# Shaping a minibinder for a Slackia zinc-ribbon protein

The target was a zinc-ribbon domain-containing protein from Slackia, or possibly one domain of it. Its binding site combined a helical patch around Y66, L73 and T82, loop residues including F76, I77 and H83, and a positively charged stretch around R130 and K132.

Target sequence: MCPRFRFGSKRPDVARQLDPELNGGLRAEDLHAHAGAMVWWRGPCDHVWREKASMRSTRVDDSCPYCKNRKLLRGFIDLATTHPDIAAMWYPRMNKRLKPTGVQAVSRKLAWWRGACGHVYRMTVRDRVRAKPGYCPYCSGRKRPERPTRLD

The starting binder had 94 residues and met this site mainly with three strands and two helices.

Starting sequence: MRVRVEMKRIRDPGGEERLLVNVILISDDGVQMKRIEFTAASIRALLRQLRAYVRKLREFLRERGGELSEEEKEIIRLFIEALEEFIREHEGEQ

Folding the sequences together gives this model.
Amino acid sequence: MCPRFRFGSKRPDVARQLDPELNGGLRAEDLHAHAGAMVWWRGPCDHVWREKASMRSTRVDDSCPYCKNRKLLRGFIDLATTHPDIAAMWYPRMNKRLKPTGVQAVSRKLAWWRGACGHVYRMTVRDRVRAKPGYCPYCSGRKRPERPTRLD
Amino acid sequence: MRVRVEMKRIRDPGGEERLLVNVILISDDGVQMKRIEFTAASIRALLRQLRAYVRKLREFLRERGGELSEEEKEIIRLFIEALEEFIREHEGEQ
């Protein structure tokens, strides 16, 4: 493929938005910028969407469709709205500016949680949503603490 | 645009079988936008989550509808319609 038609060459500014896990390892350097193929994109907001490579390459902004409509995110598809019980497990002291109102249930962002057991642990939002509410990696024996997981 | 609701069984990190529901907005050209995953141990628990979400969507339209375009409101109505159809289809299951 001619280098000028590679997505990674034509739009290096947004090439990282092509999600390799969701696209079977497809790289921006191997994707034709004018391809009609529907592929998965992940924005800086960690939202995912599917869009033709040709449409993505011509669209100027780097934002995802959900961030373009932030009013639709909050109160509609954010974790606090869709999964209030999961959002209640959010541990704000360790999550800095990241809030349950700013993520979707399918987000692969690592977040800090506090279970009823009192442990503070790190899981992706998606894994937390898929796990039973009482699941804790320390109580299950899957992880050993490398540092204190209970805070005063 | 249309909304599709899909259900399957998964195993969670603890090895337990759970139900997973995907709620997917699909554009006229087939682009899948906005995906929500709900999980539960049983269909009854799943339907409770979905009913609660539908109530929140109706509240969102009532309280914030004036801030939305007609297209944005239609998207939310499509979510409500698809979810209510799924709930009706599965009422009475265990």

Nothing here was measured: every structure and outcome was computed. Each step changed the best design so far, called the parent, and was compared with it.

## Step 1: E16G/K56Q

E16G/K56Q was predicted to weaken binding sharply. In the parent, E16 on the second strand formed a salt bridge with target K132, and K56 on the first helix lay against target T81. The variant had no reliable pose. Glycine removes a charge and can loosen a strand, but the blame could not be divided between the changes. Both were dropped.

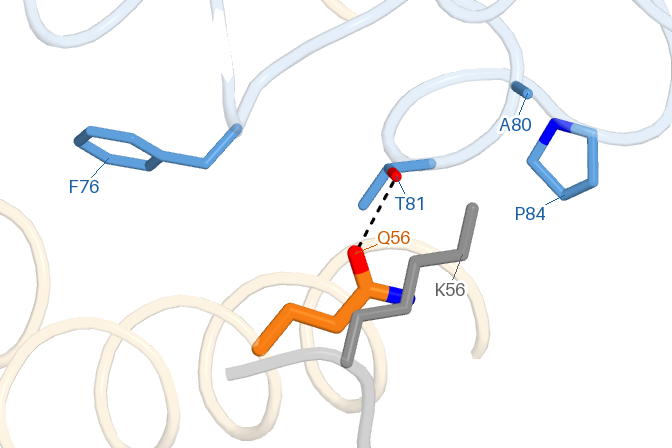
K56Q near target F76, A80, T81 and P84, with the old side chain gray, the new one orange and target residues blue. The close-ups each come from a single predicted structure, whose polar contacts are dashed; the text follows the consensus of the predictions, so the two can differ.

## Step 2: F38Y

With F38Y, computed binding went up. On the third strand, phenylalanine had rested against target T82 and H83. Tyrosine kept that packing and added a hydrogen bond to the T82 backbone. Its hydroxyl probably explained the gain, even though binder V31 lost contact with target R50. This became the parent.

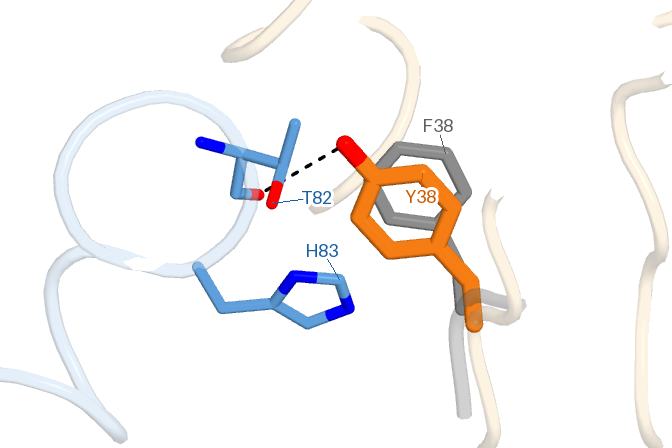
F38Y beside target T82 and H83.

## Step 3: Y53F

Y53F was predicted to weaken binding. This first-helix tyrosine had packed against target T82 and donated a hydrogen bond to the backbone of target F76. Phenylalanine preserved the packing alone, suggesting that the hydroxyl mattered here too. Y53 stayed.

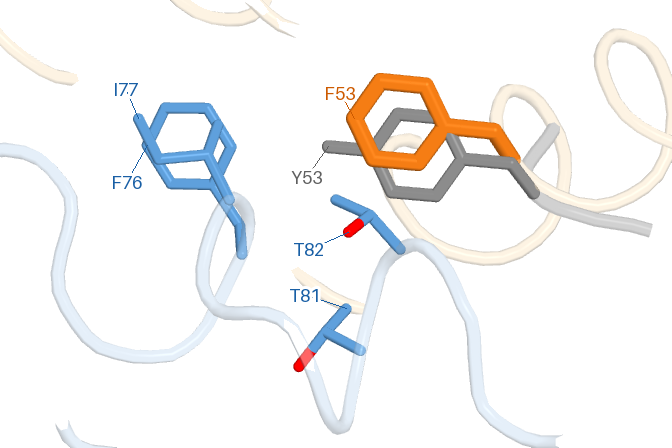
Y53F among target F76, I77, T81 and T82.

## Step 4: E37Y

Computed binding fell steeply with E37Y. From the third strand, E37 had formed a salt bridge with target R130, touched V106 and hydrogen-bonded to H83 through its own backbone. No dependable pose emerged with tyrosine, so losing the charge pair was only a plausible cause. The change was discarded.

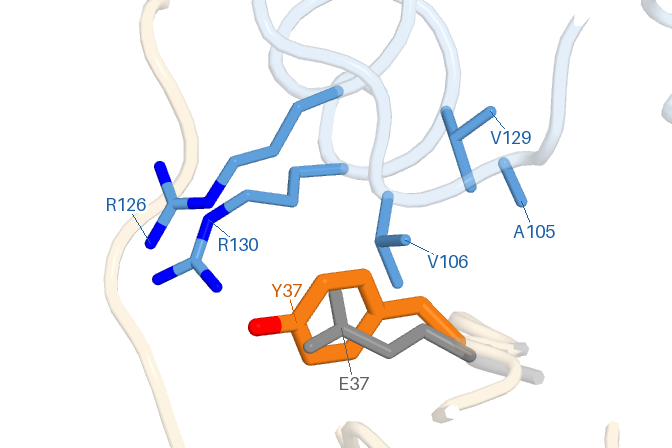
E37Y near target V106, R126, V129 and R130.

## Step 5: E16D/K34H

Together, E16D/K34H were predicted to strengthen binding. The shorter aspartate kept the salt bridge to target K132 but gave up glutamate's packing against it. On the third strand, histidine lay against target Y66 and I77, as lysine had. These contacts did not explain the gain, and neither change could be credited alone. Both were carried forward.

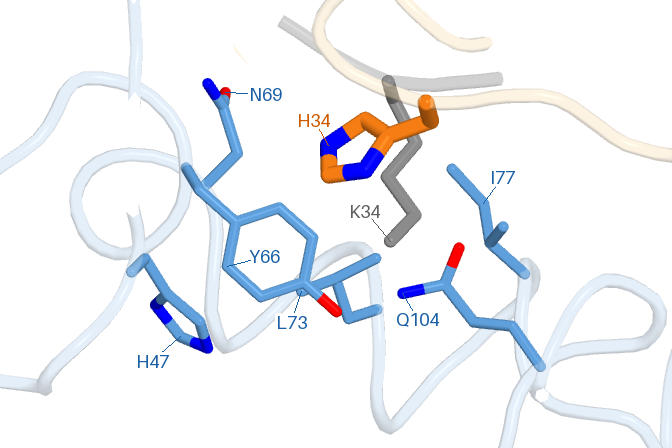
K34H near target Y66, N69, L73 and I77.

## Step 6: E37R

E37R sent computed binding far down. The backbone hydrogen bond to target H83 survived, but the V106 contact vanished, and a positive charge now sat beside target R130 in place of the salt bridge. Repulsion was the likely problem. Binder I10, D12 and P13 also lost contacts, and gains elsewhere, including a hydrogen bond from binder H34 to target Y66, did not compensate. The parent stood.

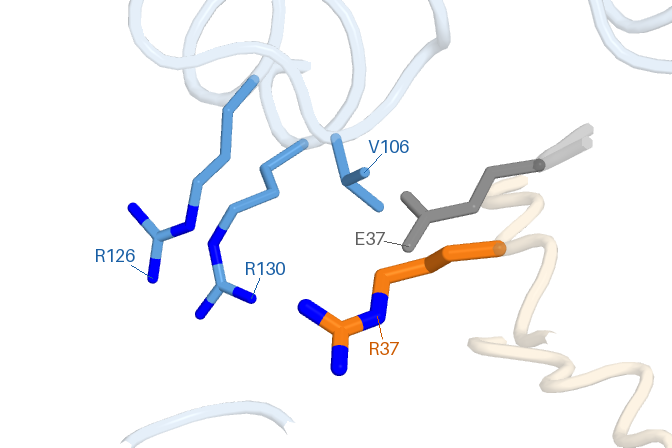
E37R beside target V106, R126 and R130.

## Step 7: R18T

R18T left computed binding about level. This second-strand arginine had hydrogen-bonded to the backbone of target R130 and leaned on K132, whereas threonine only grazed R130. Binder D12 and K56 lost contacts as well, so these interactions appeared dispensable. With no gain, R18 was retained.

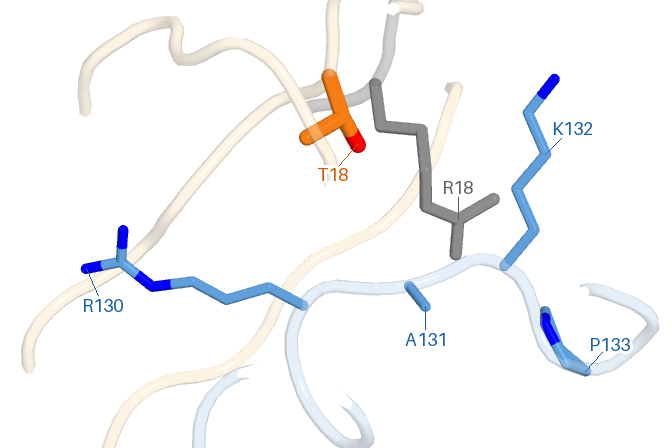
R18T near target R130, A131, K132 and P133.

## Step 8: G14Q/V31Y

The pair G14Q/V31Y was predicted to weaken binding. In a binder loop, glutamine traded glycine's backbone hydrogen bond to target R142 for packing against Y135. On the third strand, valine had brushed target W49 and R50, and the larger tyrosine merely brushed R50. Binder D12, P13 and K56 lost contacts too. The loop may have needed glycine's flexibility, but either change could have been responsible, and neither was kept.

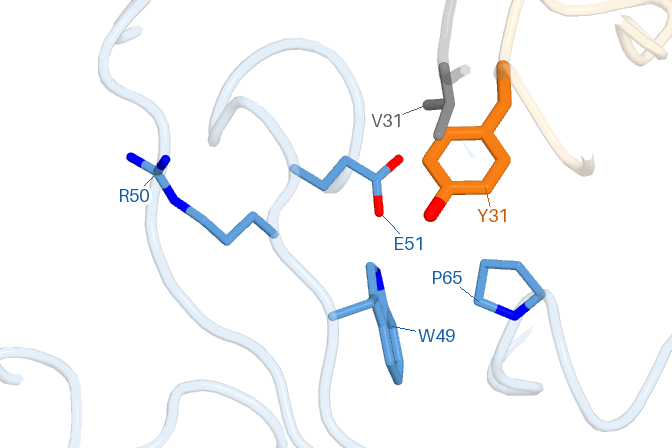
V31Y near target W49, R50, E51 and P65.

## Step 9: D29E

Computed binding hardly moved with D29E. This loop aspartate had sat near the like charge of target E51, while glutamate made no lasting contact. Removing that close approach brought no evident benefit, so the parent remained.

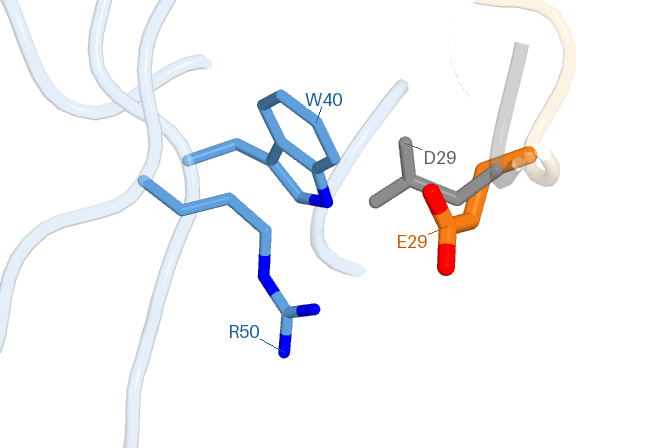
D29E near target W40 and R50, with the old binder overlaid on the new pose.

## Step 10: R35M

R35M was predicted to strengthen binding. On the third strand, arginine had touched target V106; methionine instead settled against Y66 and L73. A flexible, nonpolar side chain probably suited that aromatic and aliphatic surface. Nearby, binder V31 gained packing with target W49 and P65, and binder Q32 with target M38, while binder H34 left target I77. The benefit may therefore have involved the strand settling differently. This became the parent.

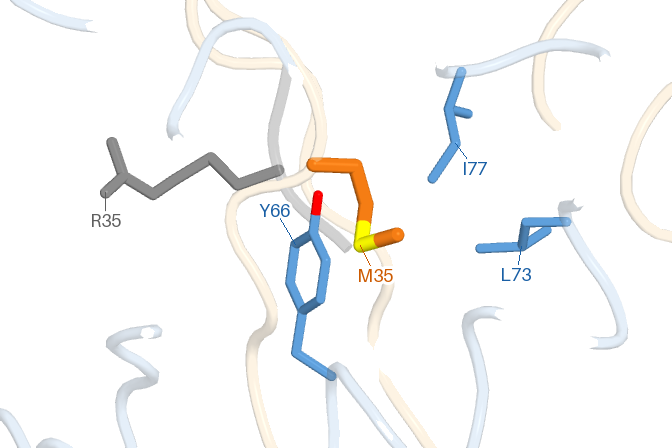
R35M beside target Y66, L73 and I77, with the old binder overlaid on the new pose.

## Step 11: D16Y

D16Y made little difference to computed binding. Tyrosine replaced the salt bridge to target K132 with packing against the same lysine, which suggested that a negative charge was optional here. D16 stayed.

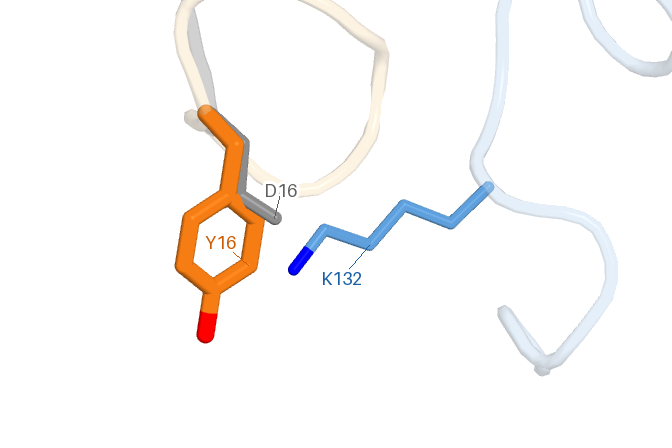
D16Y beside target K132.

## Step 12: E37Y

Tried again on the current parent, E37Y brought computed binding down. This time tyrosine had a pose, keeping the backbone hydrogen bond to target H83 and spreading over A105, V106, R126, V129 and R130. The salt bridge was gone, however, and binder M35 and E71 lost contact with target L73 and L72, respectively. Broader packing apparently could not replace the charge pair, and E37 was retained.

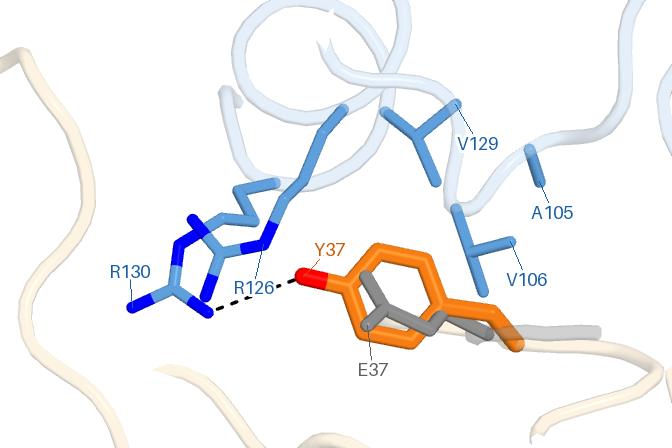
E37Y among target A105, V106, R126, V129 and R130.

## Step 13: Y53D

Y53D was predicted to weaken binding greatly, and gave no trustworthy pose. Aspartate lacks both the ring that had packed against target T82 and the hydroxyl that had reached the F76 backbone. Losing both may explain why it fared worse than phenylalanine had. It was dropped.

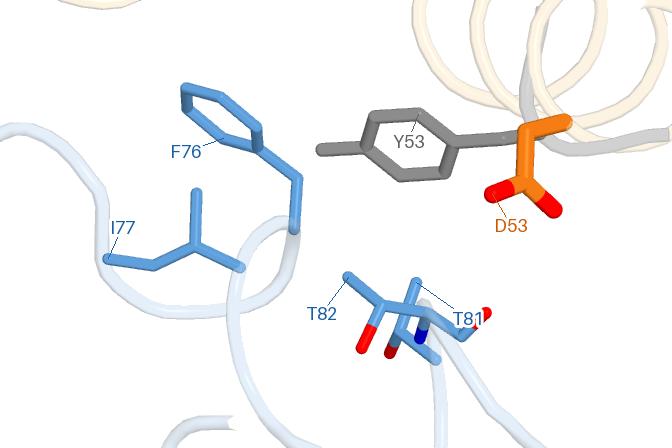
Y53D near target F76, I77, T81 and T82, with the variant overlaid on the earlier design's pose.

## Step 14: D29N

After D29N, computed binding was essentially unchanged. In this parent the loop aspartate rested against target M55, and neutral asparagine did likewise. Charge seemed unimportant here, and D29 remained.

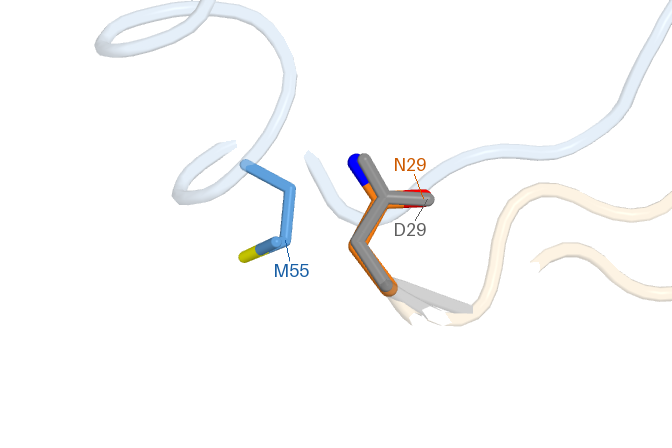
D29N beside target M55.

## Step 15: L57Y

Computed binding went down with L57Y. Both leucine and tyrosine packed against target F76 from the first helix, but binder M35 lost contact with target L73. The bulkier, more polar side chain may have disturbed the neighboring fit. L57 was kept.

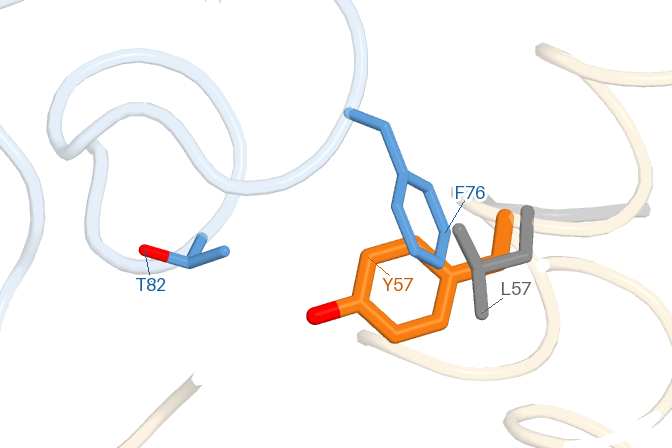
L57Y near target F76 and T82.

## The resulting design

The best design came from step 10 and carried E16D/K34H/R35M/F38Y. It was predicted to bind far more strongly than the start, with a confidently modelled interface.

Final sequence: MRVRVEMKRIRDPGGDERLLVNVILISDDGVQMHMIEYTAASIRALLRQLRAYVRKLREFLRERGGELSEEEKEIIRLFIEALEEFIREHEGEQ

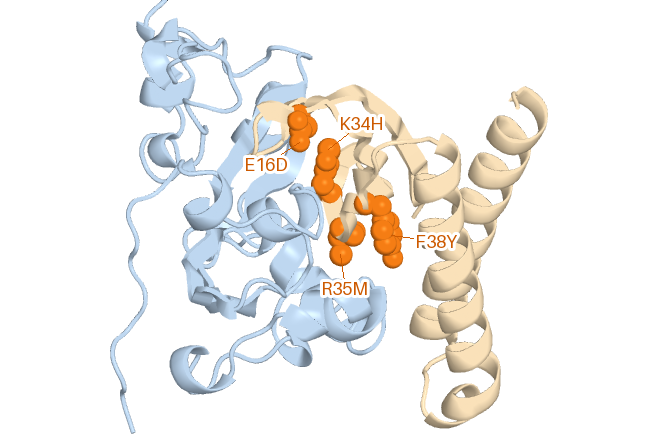
The final complex, with the target pale blue, the binder pale orange and side chains that differ from the start as orange spheres.

## What this target wants

The predictions favored an interface built on the binder's third strand and adjoining helices. On the strand, that meant nonpolar methionine at 35 against target Y66 and L73, glutamate at 37 opposite target R130, and tyrosine at 38 reaching the target T82 backbone. On the first helix, it meant tyrosine at 53 for the target F76 backbone and leucine at 57 against that residue's side chain. Binder F60, I76 and F79 completed the hydrophobic cover of F76, though they were never varied.

Positions 16, 18 and 29 tolerated the single changes tried. The predictions argued against tyrosine or a positive charge at 37, losing the hydroxyl or the whole ring at 53, and enlarging 57 to tyrosine.